# Mutating a nanobody against MprA

The target is the response regulator MprA from Calidithermus, possibly a single domain of it: MALILVVDDEASIRSFLRRTLSLYGHEVMVGETGLQAVEITAERCPDLMILDYNLPGLDGLEVLEAVARRCPSHKVLMLTGREDHEVEDRAVALGVGAFVQKPIDLNRLIALVDALLESP

The starting nanobody, numbered sequentially along its chain: QVQLVESGGGLVQSGDSLRLSCTASGRTSGIFLMGWYRQAPGKRRELVADIDIFGSPDYADSVKGRFTISRDNTKDTVYLQMNSLKPEDTAVYYCNAFDPLRFRDYWGKGTQVTVSS

Co-folded model of the target and the binder:
């Protein structure tokens, strides 16, 4: 139904999200670094990017800014391993659709993905 | 707490087979993925294969057709059958389990696989 890019440096999280989102009918691309996310989006803009903040090289905020310029219609769900008010404020200023701390319940994750994909 | 114990590694010749096994113990409810990663000297740890609780496997391109992953949920055990081994398969193989409710990885201590030409 939608094209989703998952960017996370933990392979198990990428595999889990790829498998789960594919079961819900989405096409899923994966990246393990911030640079890979920028490179992937240079070829194809996703409808939604699920983006980890802690990435090697470019961090999640740097990726968010770079991709937003190139793919202005995409939505972003940012995941983080810890709550960081300054990171959240910066992400909101850059237009992130949702900012969520790990761990997140699977049902909540899917509902949030659906809401972001359906929003104008 | 989840503990993972691997077995089955060793030294073999090119073309040989090995079977790895890994058993999870402790708080194993909620484990969705089990799988195998490998790390050769000087290289990053890479996914070899994983398998979900429904028995659906996924493989790295470099091992497709040669390796088979399987899982016994009644024993919390994952197996990796490695056929047609090549020297480039030489690495420490690590068992992994992933709990999506906690976004938590668990890792084994690893088992050495060495493939001589």
């Amino acid at each position: 139904m939608a094209l989703i890019l998952v960017v996370d440096d933990e392979a198990s999280i990428r595999s889990f999200l790829r498998r789960t989102l594919s079961l819900y009918g989405h096409e899923v691309m994966v990246g393990e670094t911030g640079l890979q996310a920028v490179e992937i989006t240079a070829e194809r803009c996703p409808d939604l990017m699920i983006l980890d903040y802690n990435l090697p090289g470019l961090d999640g905020l740097e990726v968010l800014e770079a991709v937003a310029r190139r793919c202005p219609s995409h939505k972003v769900l940012m995941l983080t391993g810890r709550e960081d008010h300054e990171v959240e404020d910066r992400a909101v200023a850059l237009g992130v659709g949702a900012f969520v701390q790990k761990p997140i319940d699977l049902n909540r994750l899917i509902a949030l993905v659906d809401a972001l994909l359906e929003s104008p | 707490q989840v503990q993972l114990v691997e077995s089955g590694g060793g030294l073999v010749q090119s073309g040989d087979s090995l079977r790895l096994s890994c058993t999870a113990s402790g708080r194993t409810s909620g484990i969705f993925l089990m799988g195998w990663y490998r790390q050769a000297p000087g290289k990053r740890r890479e996914l070899v294969a994983d398998i979900d609780i429904f028995g659906s496997p996924d493989y790295a391109d470099s091992v497709k057709g040669r390796f088979t992953i399987s899982r016994d949920n009644t024993k919390d055990t994952v197996y990796l059958q490695m056929n047609s081994l090549k020297p480039e398969d030489t690495a420490v193989y690590y068992c992994n389990a992933f709990d999506p409710l906690r976004f938590r990885d668990y890792w084994g201590k690893g088992t050495q696989v060495t493939v001589s030409s």

All structures and binding effects here are computed predictions, not measurements.

## 1. P100G

Q: The starting nanobody is our first template, the design to beat. What happens if its CDR3 proline becomes glycine?

A: P100G is predicted to bind better and becomes the template. The proline packs against target F16, whereas glycine only grazes F16 and L106. Nearby, binder F103 gains contact with target F16 and L17, and binder D105 no longer sits close to the like-charged target E10. Removing the rigid proline ring may let the loop settle more comfortably.

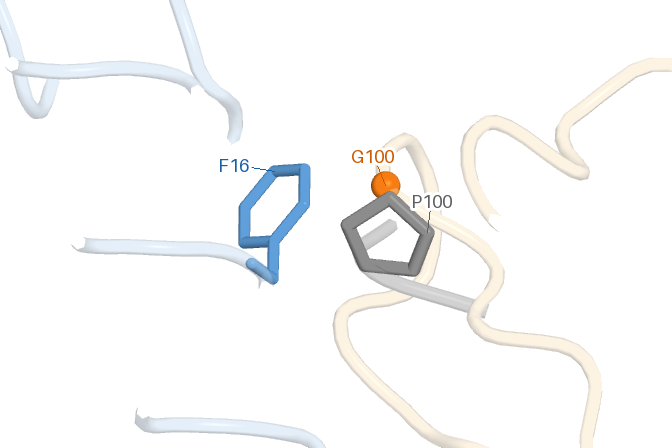
P100G beside target F16, with the old side chain in gray, the new one in orange and target residues in blue. Only one of the repeated predictions is pictured each time, with dashes for its possible hydrogen bonds; the text goes by what most predictions agree on, which may be fewer bonds.

## 2. F98L

Q: Can leucine stand in for phenylalanine at CDR3 position 98?

A: F98L comes out far behind in the prediction. The original ring rests on target S12, I13 and F16, and with leucine the complex cannot be modelled with confidence. This helical surface probably needs the broad aromatic face, so F98 stays.

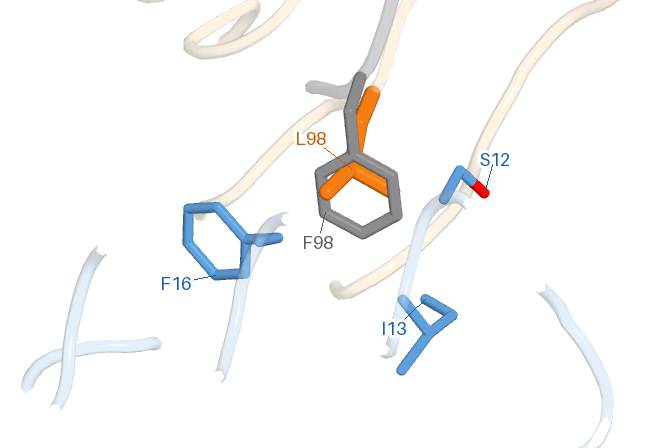
F98L with target S12, I13 and F16.

## 3. D52Q

Q: What does a neutral glutamine do at CDR2 position 52?

A: D52Q is far inferior by the score. The aspartate forms a salt bridge with target R19, while the mutant yields no reliable binding arrangement. Losing the negative charge is the likely cause.

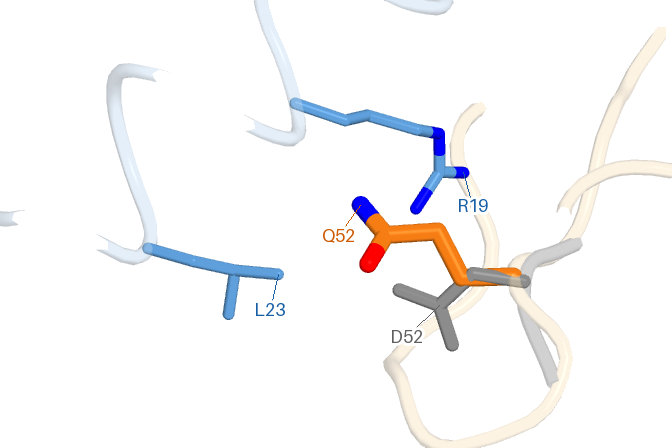
D52Q laid onto the earlier design's pose, with target R19 and L23.

## 4. F103W

Q: How does a larger ring fare at CDR3 position 103?

A: F103W is predicted to bind far better, and it is the new template. Phenylalanine already lies against target I13, F16, L17, L79, K102 and P103. Tryptophan keeps them all and adds I104, plausibly filling this largely hydrophobic pocket more fully.

Elsewhere, binder D52 gains packing on target R19. Binder R44 loses its salt bridge to target E32, and binder D105 packs less on target S12 and is again near E10.

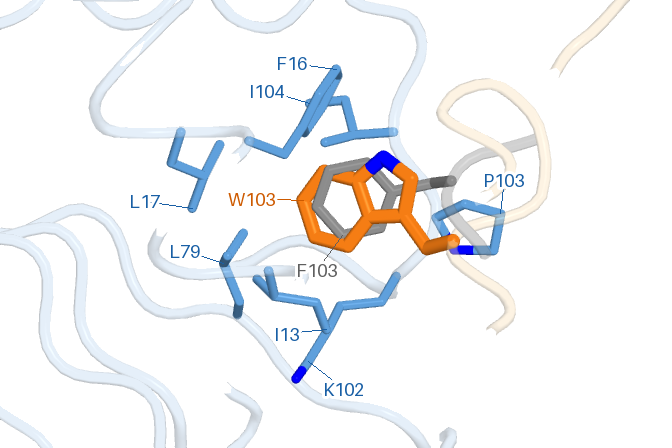
F103W among target I13, F16, L17, L79, K102, P103 and I104.

## 5. F32V

Q: What if the phenylalanine at CDR1 position 32 shrinks to valine?

A: The prediction puts F32V behind the template. The ring spans target F16, R19 and T20, but valine reaches only F16. It seems too short to cover this stretch of helix.

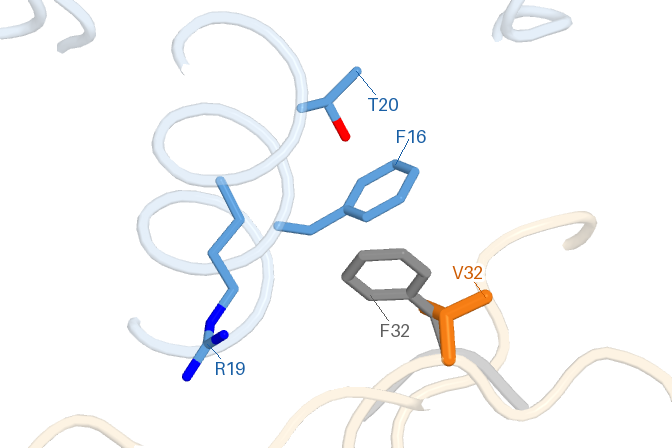
F32V with target F16, R19 and T20.

## 6. W103M

Q: Can a flexible methionine do the tryptophan's job?

A: By the score, W103M is far inferior. Methionine keeps target F16, L17 and I104 but gives up I13, L79, K102 and P103. Binder F32 also loses target T20, although binder Y37 gains a hydrogen bond to the backbone of target S12. Hydrophobicity alone appears insufficient in this pocket.

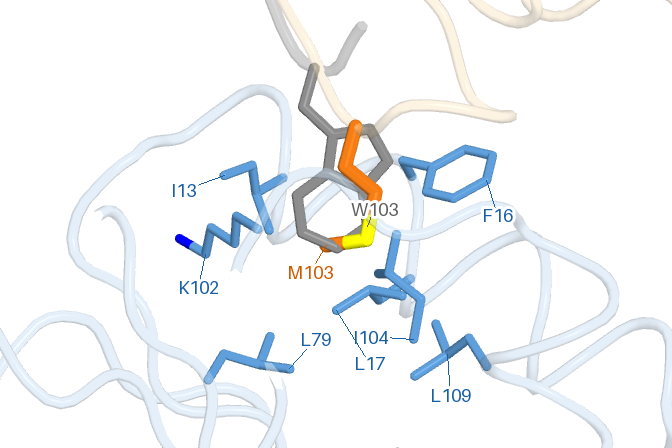
W103M with target I13, F16, L17, L79, K102, I104 and L109.

## 7. D52P

Q: How does proline fare at binder position 52?

A: D52P is predicted to bind far worse. Proline still packs against target R19 but cannot form the salt bridge, and binder F32 loses touch with target T20. Packing on the arginine apparently cannot replace pairing with its charge.

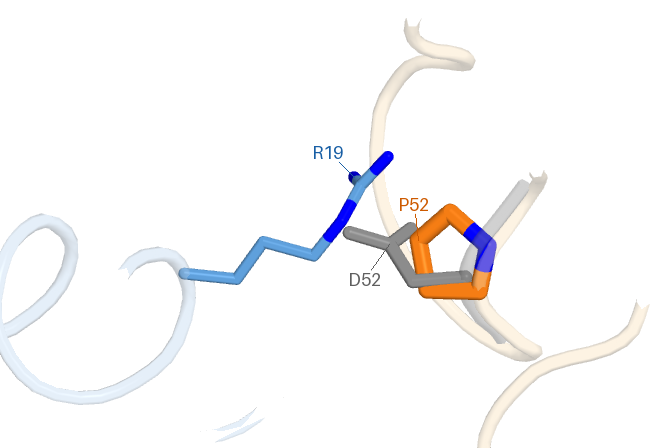
D52P beside target R19.

## 8. F54V

Q: What does valine do in place of phenylalanine at CDR2 position 54?

A: F54V comes out behind in the prediction. The ring leans on target L23, while valine makes no consistent contact with the target. The loss of that hydrophobic contact probably accounts for the drop.

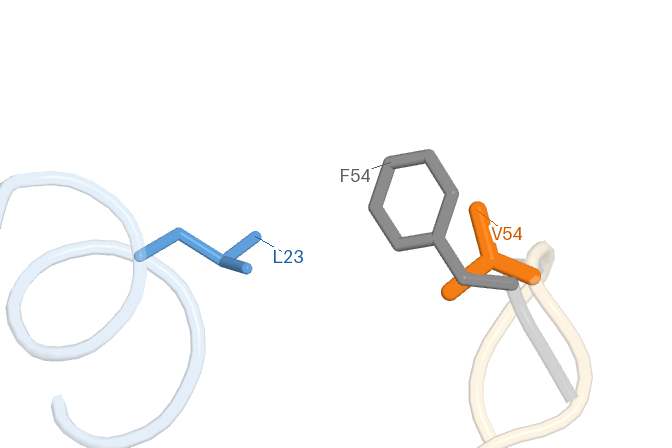
F54V near target L23.

## 9. D52N

Q: Asparagine has nearly the shape of aspartate. Can it serve at position 52?

A: D52N is far inferior to the template by the score. Where aspartate packs on target R19 and pairs with its charge, asparagine leaves the complex without a dependable model. Such a conservative swap points strongly to the charge itself.

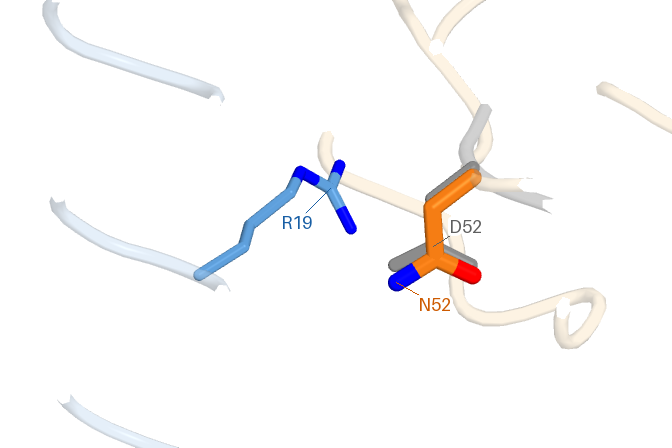
D52N with target R19.

## 10. D105T

Q: What happens when the aspartate at CDR3 position 105 becomes threonine?

A: D105T is predicted to bind worse. Aspartate hydrogen-bonds to target S12 but sits near the negative target E10. Threonine bonds to E10 instead, and binder N96 picks up a hydrogen bond to S12. That looks like a fair trade, so the contacts do not readily explain the result.

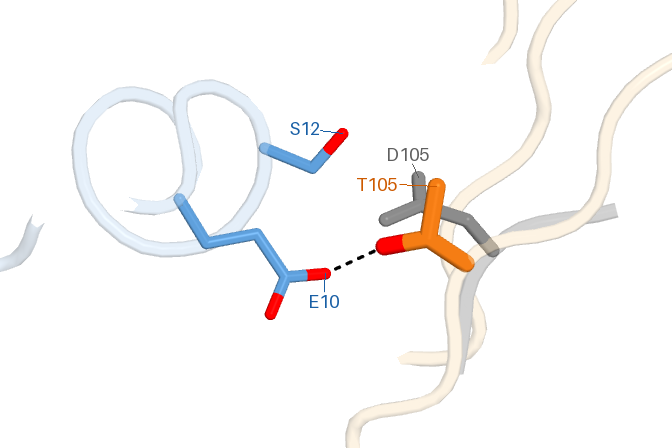
D105T with target E10 and S12.

## 11. I51W

Q: How does a bulky tryptophan fare at CDR2 position 51?

A: I51W is inferior by the score. Both isoleucine and tryptophan merely brush target R19, so the added bulk buys no new contact. The contacts leave the decline unexplained.

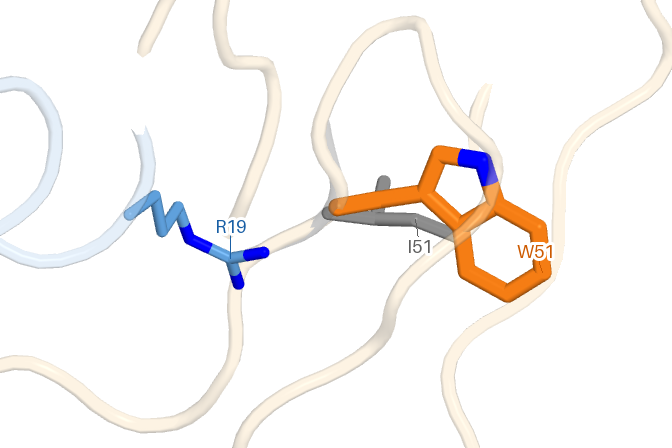
I51W near target R19.

## 12. R102T

Q: What if the arginine at CDR3 position 102 becomes threonine?

A: R102T comes out ahead in the prediction and is carried forward as the template. Either residue makes only glancing contact with target P103, so the contacts offer no explanation. Removing a positive charge from the loop that lies against target K102 might help, but that is speculation.

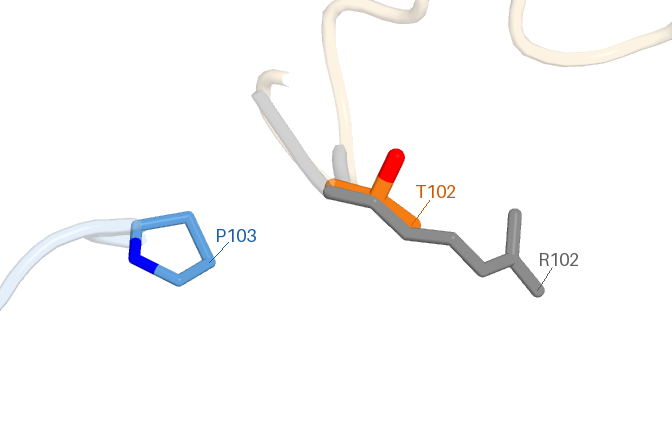
R102T near target P103.

## 13. L33F

Q: What does an aromatic ring do at CDR1 position 33?

A: Predicted binding is far worse with L33F. Leucine nestles against target S12, S15, F16 and R19, and phenylalanine keeps all but R19. Binder Y37 also loses target A11, and binder D50 loses its hydrogen bond to target S15. The ring may be too bulky here, displacing its neighbours.

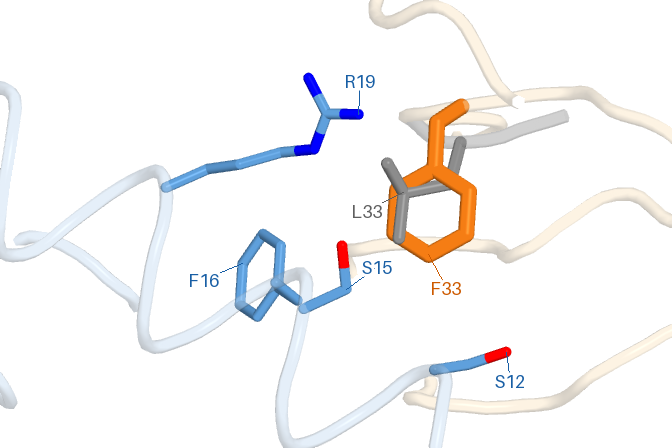
L33F with target S12, S15, F16 and R19.

## 14. D52Q

Q: How does glutamine at position 52 fare now that the template carries W103 and T102?

A: D52Q again comes out far behind in the prediction. This time glutamine hydrogen-bonds to target R19, replacing the aspartate's packing and salt bridge. Binder F32 loses target T20, and binder L33 loses target S12. A neutral hydrogen bond seems a poor substitute for the ion pair.

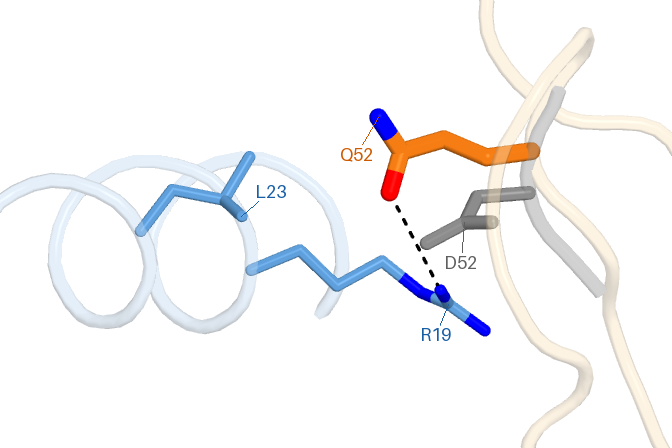
D52Q with target R19 and L23.

## 15. D58S

Q: What happens if another CDR2 aspartate, D58, becomes serine?

A: D58S is about level with the template by the score, and D58 stays. The salt bridge to target R18 disappears, leaving serine in faint contact with target R19. This ion pair appears to contribute much less than the one made by binder D52.

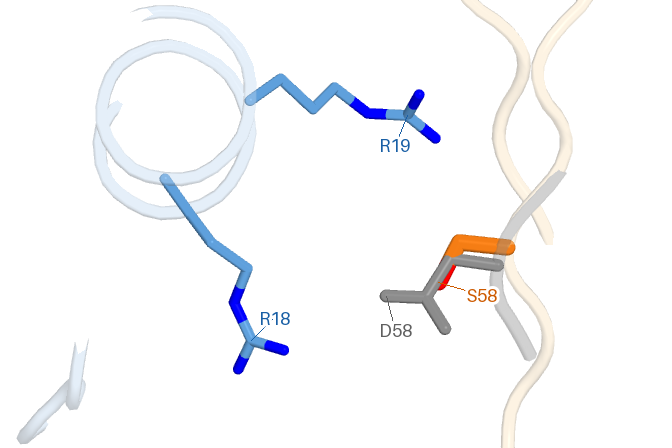
D58S with target R18 and R19.

## 16. W103Y

Q: How does tyrosine compare with tryptophan at binder position 103?

A: W103Y is predicted to bind about as well, and the template keeps tryptophan. Tyrosine retains target I13, F16, K102 and P103 but not L17, L79 or I104, while binder D105 is no longer close to target E10.

The breadth of contact therefore cannot be the whole story. Tryptophan and tyrosine are both aromatics larger than phenylalanine, each with a polar group, and either trait may matter.

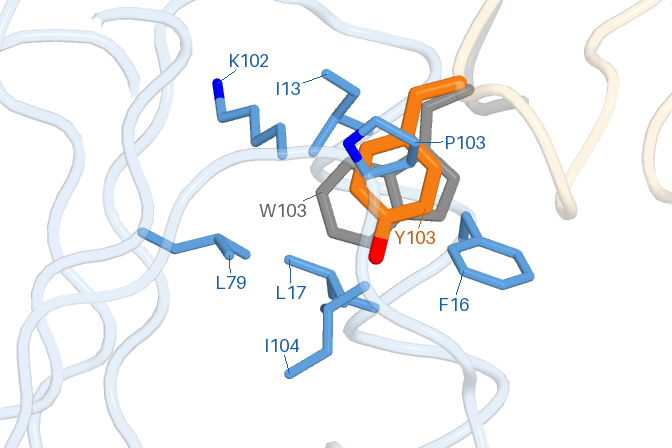
W103Y with target I13, F16, L17, L79, K102, P103 and I104.

## 17. G100A

Q: What does adding a methyl group do at CDR3 position 100?

A: G100A ties roughly with the template in the prediction, and glycine stays. Alanine packs on target F16, which glycine only skims. Since proline also packed there, its drawback was probably its ring or rigidity rather than that contact.

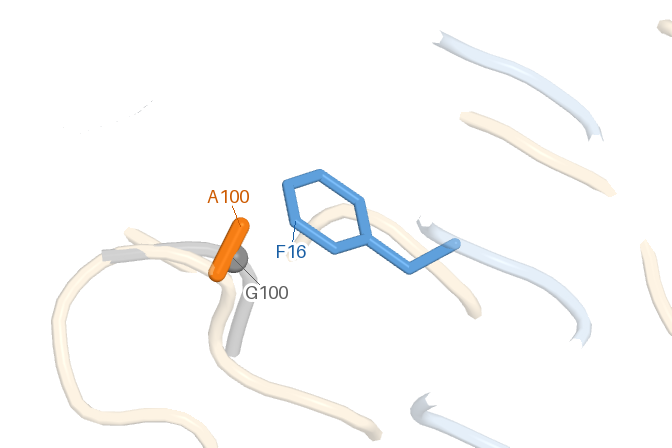
G100A beside target F16.

## The final design and what MprA wants

The best design combines P100G, F103W and R102T. It is predicted to bind far better than the starting nanobody, with a confidently modelled interface.

Its sequence is: QVQLVESGGGLVQSGDSLRLSCTASGRTSGIFLMGWYRQAPGKRRELVADIDIFGSPDYADSVKGRFTISRDNTKDTVYLQMNSLKPEDTAVYYCNAFDGLTWRDYWGKGTQVTVSS

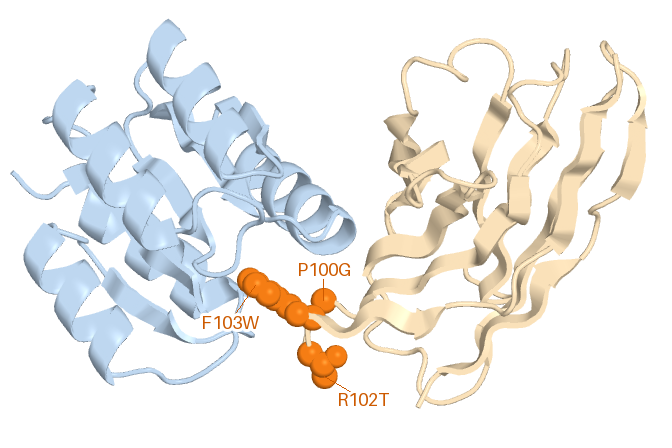
The final complex, with the target in pale blue, the binder in pale orange and the side chains that differ from the start as orange spheres.

The predictions favor aromatic cover for the hydrophobic surface around target I13 and F16. Binder position 103 does best with tryptophan or tyrosine, and phenylalanine is preferred to leucine at 98 and to valine at 32. Binder F54, beside target L23, also outperforms valine. Bigger is not always better, though: keep leucine at 33 rather than phenylalanine, and isoleucine at 51 rather than tryptophan.

The other anchor is target R19, which forms salt bridges with binder D50 and D52. D50 was never mutated, but every neutral replacement tried at 52 is heavily penalized, so keep that aspartate. The bridge from binder D58 to target R18 looks dispensable.

Within CDR3, the predictions favor glycine or alanine over proline at 100, threonine over arginine at 102, and aspartate over threonine at 105, despite the nearby target E10. Above all, avoid neutralizing D52, crowding position 33, or removing the aromatic rings at 98 and 103.